The target is elongation factor 1-beta from the TACK group.

Target sequence: MGKVLVLVRLLPEDVETTPETLLERVKEKLPEIYEVLRHQAEPIAFGLQALRMIIAMPEEYIGGTNELEEILSQVQGVSQVDVLNVSRAL

Starting nanobody, numbered sequentially along the chain: QVQLQESGGGLVQAGGSLRLSCAASGTITDMSLMGWYRQAPGKEREFVATILGEDYTNYADSVKGRFTISRDNAKNTVYLQMNSLKPEDTAVYYCAVDKDFRGEFDYWGQGTQVTVSS

Modelled complex:
Amino acid sequence: MGKVLVLVRLLPEDVETTPETLLERVKEKLPEIYEVLRHQAEPIAFGLQALRMIIAMPEEYIGGTNELEEILSQVQGVSQVDVLNVSRAL
Amino acid sequence: QVQLQESGGGLVQAGGSLRLSCAASGTITDMSLMGWYRQAPGKEREFVATILGEDYTNYADSVKGRFTISRDNAKNTVYLQMNSLKPEDTAVYYCAVDKDFRGEFDYWGQGTQVTVSS
Repeated sequence: MGKVLVLVRLLPEDVETTPETLLERVKEKLPEIYEVLRHQAEPIAFGLQALRMIIAMPEEYIGGTNELEEILSQVQGVSQVDVLNVSRAL
Repeated sequence: QVQLQESGGGLVQAGGSLRLSCAASGTITDMSLMGWYRQAPGKEREFVATILGEDYTNYADSVKGRFTISRDNAKNTVYLQMNSLKPEDTAVYYCAVDKDFRGEFDYWGQGTQVTVSS
């Protein structure tokens, strides 16, 4: 069945919160219908690094990315959640 | 900048197989979406297959089960294995890359002709 790929960026609260730590916490909190396909650290400034992720979710999911954004915003150490792109692989 | 070079096109009889290759140069990562599109004469360009990283694939319904997209990260190359070819697969096949996963294929190859005779 069809999947939607979502590019998200998580901004950390501080420099001690690393992309690796955020990713571990995301994987612990994220329901199984969401799959982290890829991830990459993004340097921002002054040692602060964001976590970029491509997450797969079901195409038929009502509400779009709202639930995903809410879950990610509750992850410890996350200050901001940005949805940068929502794409079907076409 | 990314540069794409397709190869492997040609003339083949129906029921035959071809393997297309697309060598990418420049900055490509596991976050880049790579794919194949095709355009037959008088028709719009259509989606064939995409791959993210080495293992997340998607296919057009018309090619599922017959075509396989794969990627060799060491060679920065994407492949399209085309089996059980039909005359309706005749088209120019284009390699494309969405480098930063922005939702747009930013880079396109020049295309390679595939002709399937009956």

All structures and outcomes here are computed predictions, untested by experiment.

The first mutant is T29S+R102T. The binder's T29, in CDR1, grazes target Q40, while R102, in CDR3, grazes target N85. After these changes, the binder is predicted to bind about as before. S29 makes no lasting contact, and T102 forms a backbone hydrogen bond to N85. Neither original side chain seems essential, and the starting nanobody remains the parent sequence.

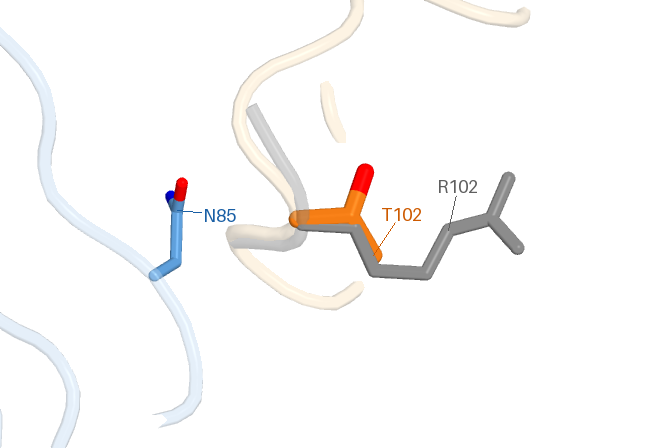
R102T beside target N85, with the old side chain gray, the new one orange and the target blue. In every panel, a dashed line is a polar contact in that particular model; the text counts only contacts that most of the models share.

G53E replaces a CDR2 glycine that brushes target R38. Against the parent sequence, it is predicted to make a poorer binder. No reliable binding pose emerges, so contacts cannot explain why an acid near an arginine fails to help.

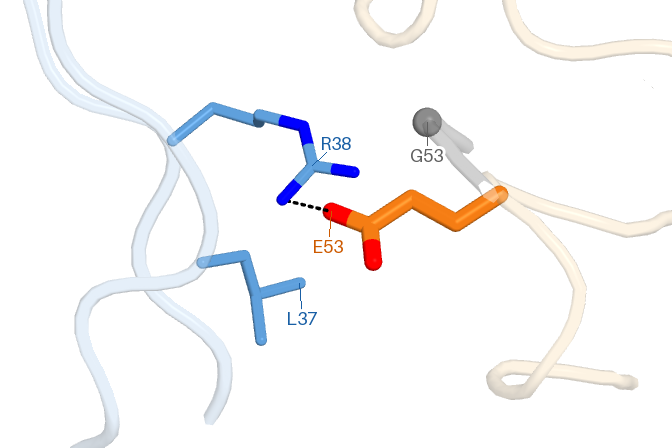
G53E near target L37 and R38.

D30L changes a CDR1 aspartate that rests against target R38 and makes a backbone hydrogen bond to it. In predicted binding, this is a step backward. The pose is uncertain, but leucine plausibly suits the positive arginine less well than aspartate does.

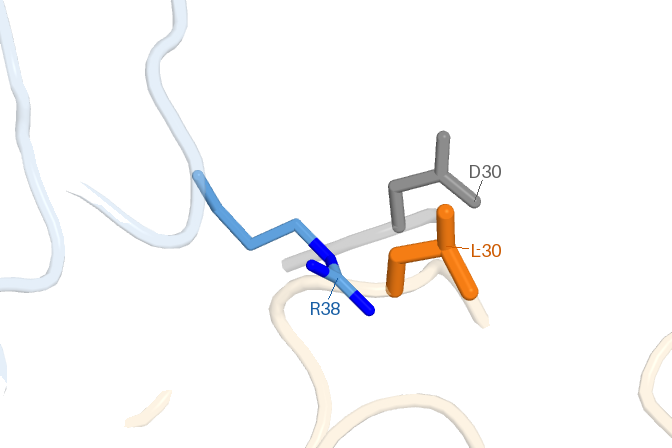
D30L beside target R38.

M31T+L52Y+R102S alters all three loops. M31 lies against target R38, H39, Q40 and I54; L52 contacts R38 and I54, with a backbone hydrogen bond to R38; R102 skims N85. Afterward, the predicted affinity is lower. With no dependable pose, the loss cannot be assigned to any one change.

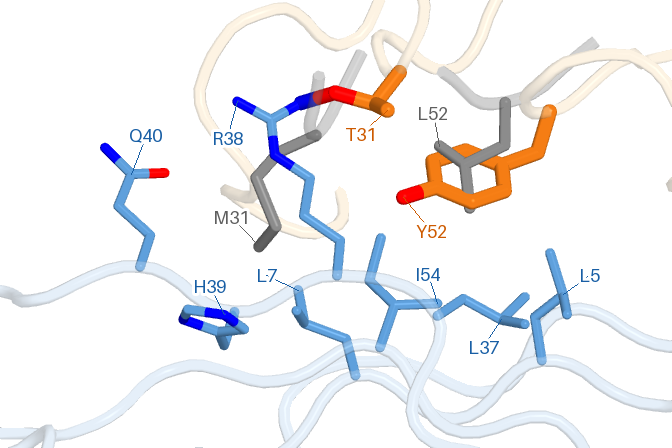
L52Y and M31T among target residues including R38, Q40 and I54.

M31F+G53E+Y59F changes that same methionine, the glycine beside target R38, and a CDR2 tyrosine with no stable target contact. This mutant is predicted to bind better and becomes the parent sequence.

F31 keeps methionine's partners and adds target L7 and R52, while E53 forms a salt bridge with R38. Elsewhere, binder Y56 reaches target A56, binder F101 reaches target S87, and binder T57 hydrogen-bonds to target L90, although binder N58 loses its bond to target A89. Since G53E alone hurt, its effect apparently depends on context. Perhaps the broad aromatic ring seats the binder so that the salt bridge can form.

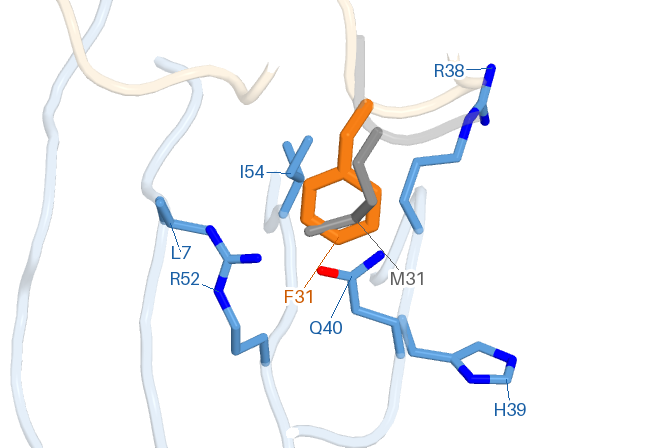
M31F with target L7, R38, H39, Q40, R52 and I54.

I28L changes a CDR1 residue that has no sustained contact with the target. After this swap, the binder is expected to bind far more tightly, and L28 joins the parent sequence. Leucine makes no sustained contact either, and a salt bridge between binder D30 and target R38 disappears. The contacts do not explain the gain, though leucine's different branching might help shape the loop.

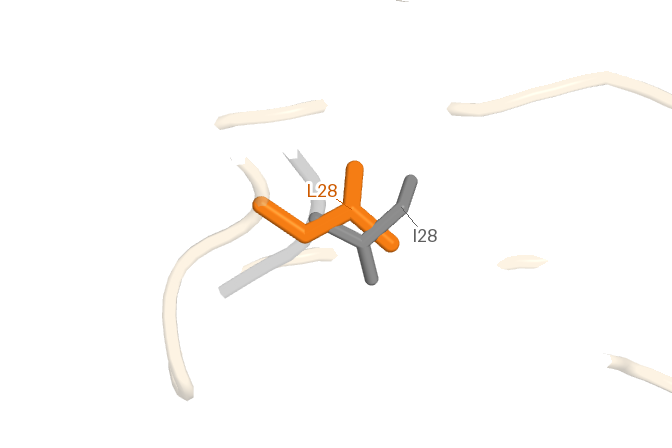
I28L, with no target residue close enough to draw.

In F31M+L52M+N58Q, the outgoing F31 covers the target patch around L7, R38 and I54, L52 sits on target L5 and I54, and N58 brushes target R88, A89 and L90. The result is predicted to be a much poorer binder, without a clear pose. Flexible methionines may fill these sites less snugly, but N58Q could also contribute.

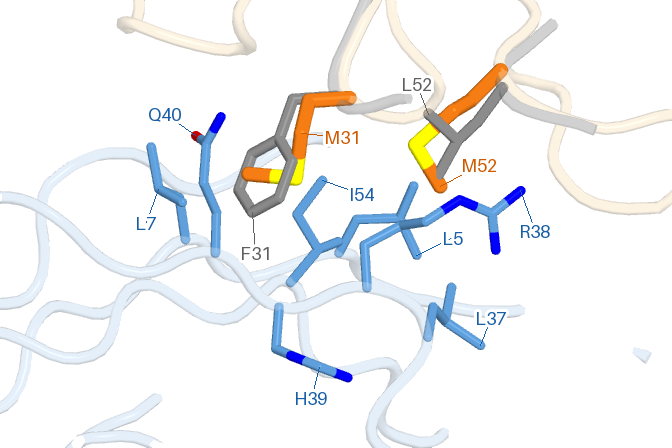
F31M and L52M near target residues including L5, L7, R38 and I54.

T57A trims a CDR2 residue whose backbone hydrogen-bonds to the backbone of target L90. In predicted binding, it is neither a clear gain nor a loss, and T57 stays. Alanine keeps the bond, which needs no side-chain atoms, probably explaining the tolerance.

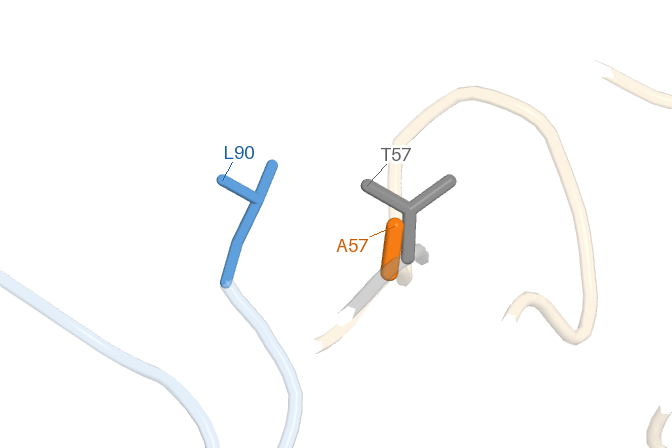
T57A beside target L90.

D30Q+D55I+R102H replaces the aspartate on target R38 and two peripheral residues: D55 skims target L90, and R102 skims target L84 and N85. The computed affinity is much lower, and no convincing pose remains. Losing negative charge near R38 may matter, though the three effects cannot be separated.

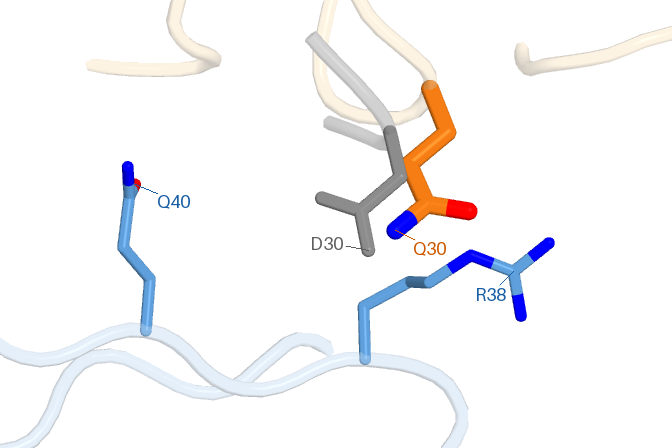
D30Q near target R38 and Q40.

D100E+R102S acts on CDR3, where D100 makes a backbone hydrogen bond to target R52 and R102 lightly touches target L84 and N85. Next to the parent sequence, this mutant is predicted to bind better, and both changes are kept. E100 retains the hydrogen bond and adds a salt bridge to R52, while S102 remains peripheral. Glutamate's extra reach is a plausible cause, although neither change is tested alone.

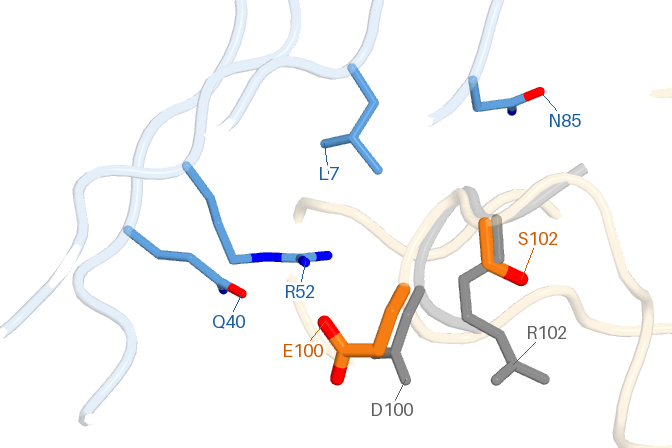
D100E and R102S with target L7, Q40, R52 and N85.

D30N+N58E changes the aspartate against target R38 and an asparagine grazing target R88. After these changes, the binder is predicted to bind more loosely. N30 preserves the packing and backbone bond, and E58 now leans on R88, so the contacts show no obvious loss. Asparagine resembles aspartate but is neutral, which suggests that charge at position 30 matters, unless E58 carries a cost of its own.

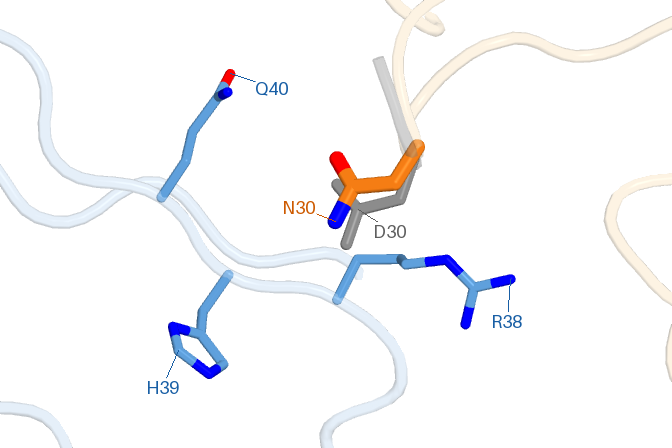
D30N near target R38, H39 and Q40.

D30K+Y56N again replaces the aspartate on target R38, along with a CDR2 tyrosine that spreads across target K3, L5, L37, A56 and A89 and hydrogen-bonds to E35. It is predicted to leave a far poorer binder, with no settled pose. Lysine probably repels R38, and asparagine seems too small and polar to cover the tyrosine's patch.

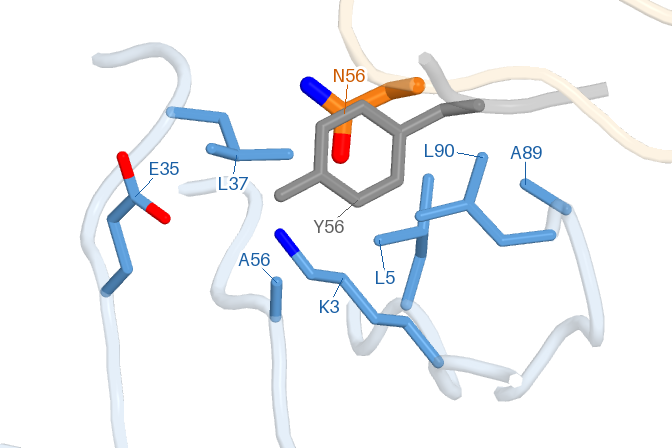
Y56N among target residues including L5, E35 and L37.

L33V shortens a CDR1 residue with no persistent target contact. In terms of modelled binding, it makes little difference and is not kept. Valine also stays off the target. Binder L52 loses contact with target I54, and binder Y56 with target A89, apparently at little cost.

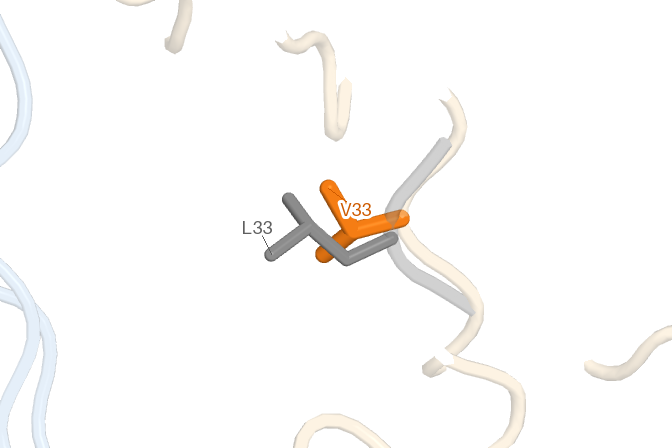
L33V, with no target residue within drawing range.

F59W+E100P+S102G replaces the glutamate paired with target R52, plus F59, which brushes target L90, and S102, which brushes target L84 and N85. The predicted affinity is far lower, and the pose is unresolved. Proline cannot form the salt bridge, and both proline and glycine could reshape CDR3. The bulkier tryptophan may also play a part.

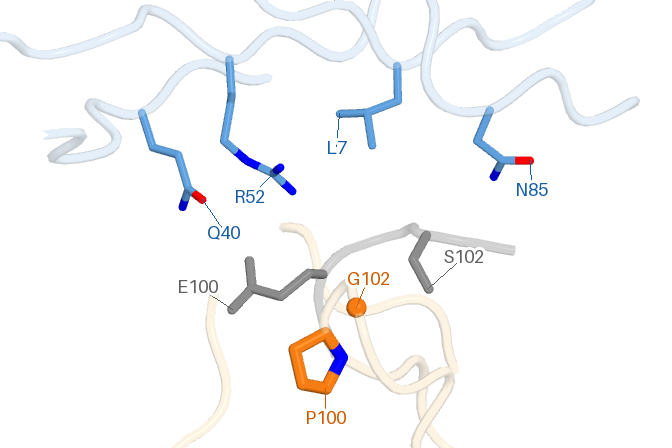
E100P and S102G laid onto the parent sequence's pose, near target L7, Q40, R52 and N85.

Y56R+G103M changes the tyrosine spanning the target patch around L5 and L37, and a CDR3 glycine grazing target N85. Next to the parent sequence, this mutant is expected to bind much worse. R56 forms a salt bridge with target E35 but packs only against L37, while M103 meets target N85, V86 and S87. Binder L52 and F101 lose target I54 and S87, respectively. The new contacts seemingly cannot make up for the lost hydrophobic packing.

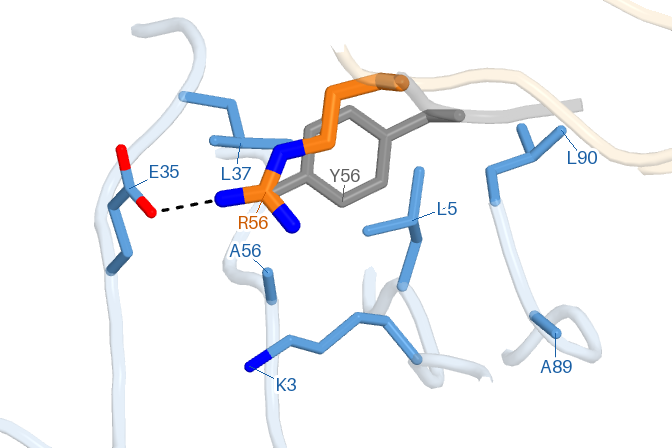
Y56R among target residues including K3, L5, E35 and L37.

E104R reverses the charge of a CDR3 residue that makes no regular contact with the target. Afterward, the binder is expected to bind much as before, so E104 stays. Arginine finds no partner either, which probably explains why charge matters little here.

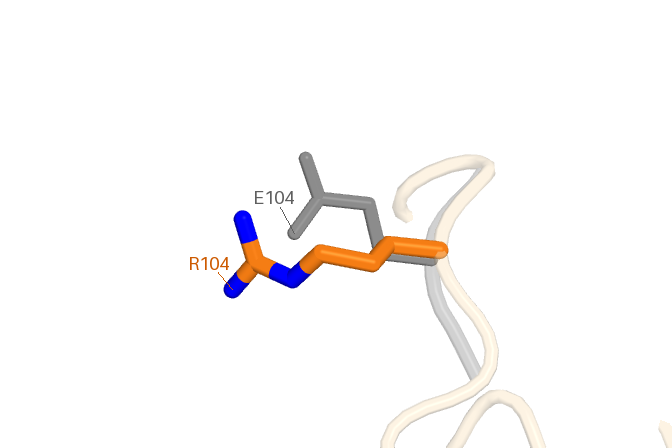
E104R, with no target residue near enough to show.

F31M+E53G+E100D restores three starting residues, replacing the ring on the target patch around L7 and I54 and the glutamates paired with target R38 and R52. The computed affinity is far lower. M31 touches only R38, Q40 and I54, and both glutamate salt bridges vanish. Binder D30 and D55 pair with R38 instead, while binder Y56 loses target K3, L5 and E35. Together, the ring and glutamates appear to help position the wider interface.

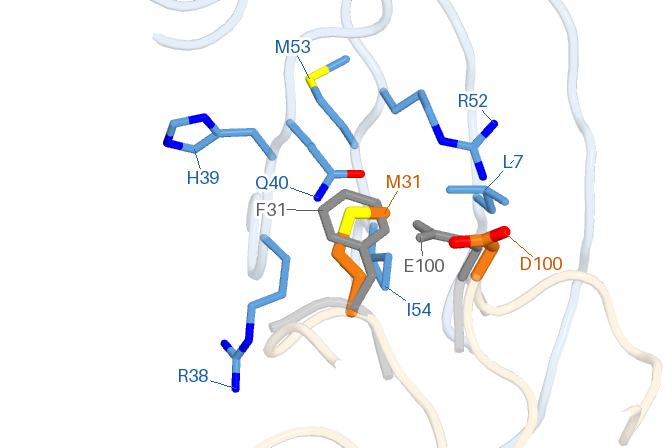
F31M and E100D near target residues including L7, R38, R52 and I54.

The best design carries I28L+M31F+G53E+Y59F+D100E+R102S. It is predicted to bind far better than the starting nanobody, through a confidently modelled interface on the target's strands.

Final sequence: QVQLQESGGGLVQAGGSLRLSCAASGTLTDFSLMGWYRQAPGKEREFVATILEEDYTNFADSVKGRFTISRDNAKNTVYLQMNSLKPEDTAVYYCAVDKEFSGEFDYWGQGTQVTVSS

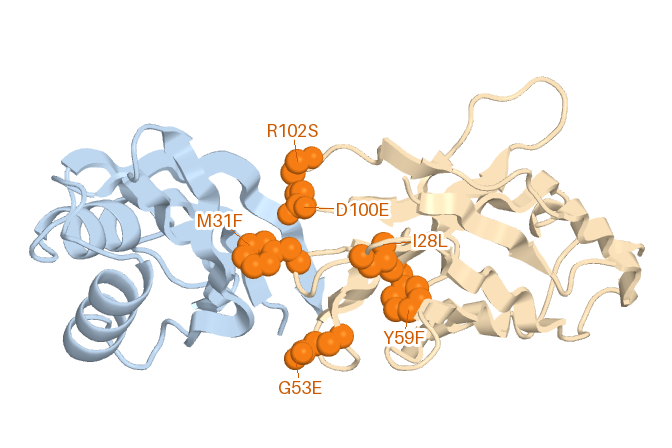
The final complex, with the target pale blue, the binder pale orange and the changed side chains as orange spheres.

The predictions favor a binder that lays aromatic side chains across these strands: F31 over target L7 and I54, Y56 over target L5 and L37 with a hydrogen bond to E35, and F101 over target L5, I54 and S87, although F101 is never varied. Binder L52 adds hydrophobic contact. Alongside those rings, they favor acids facing the target's arginines, with D30 and E53 at R38 and E100 at R52. They also strongly prefer leucine at binder position 28, for reasons the contacts leave open.

Binder positions 29, 33, 57, 102 and 104 tolerate at least one substitution. The predictions argue against neutral or positive residues at 30, giving up the rings at 31 and 56, and proline at 100, though most of that evidence comes from combined changes. They also discourage adding E53 by itself, since it features in improved designs only alongside F31 and F59.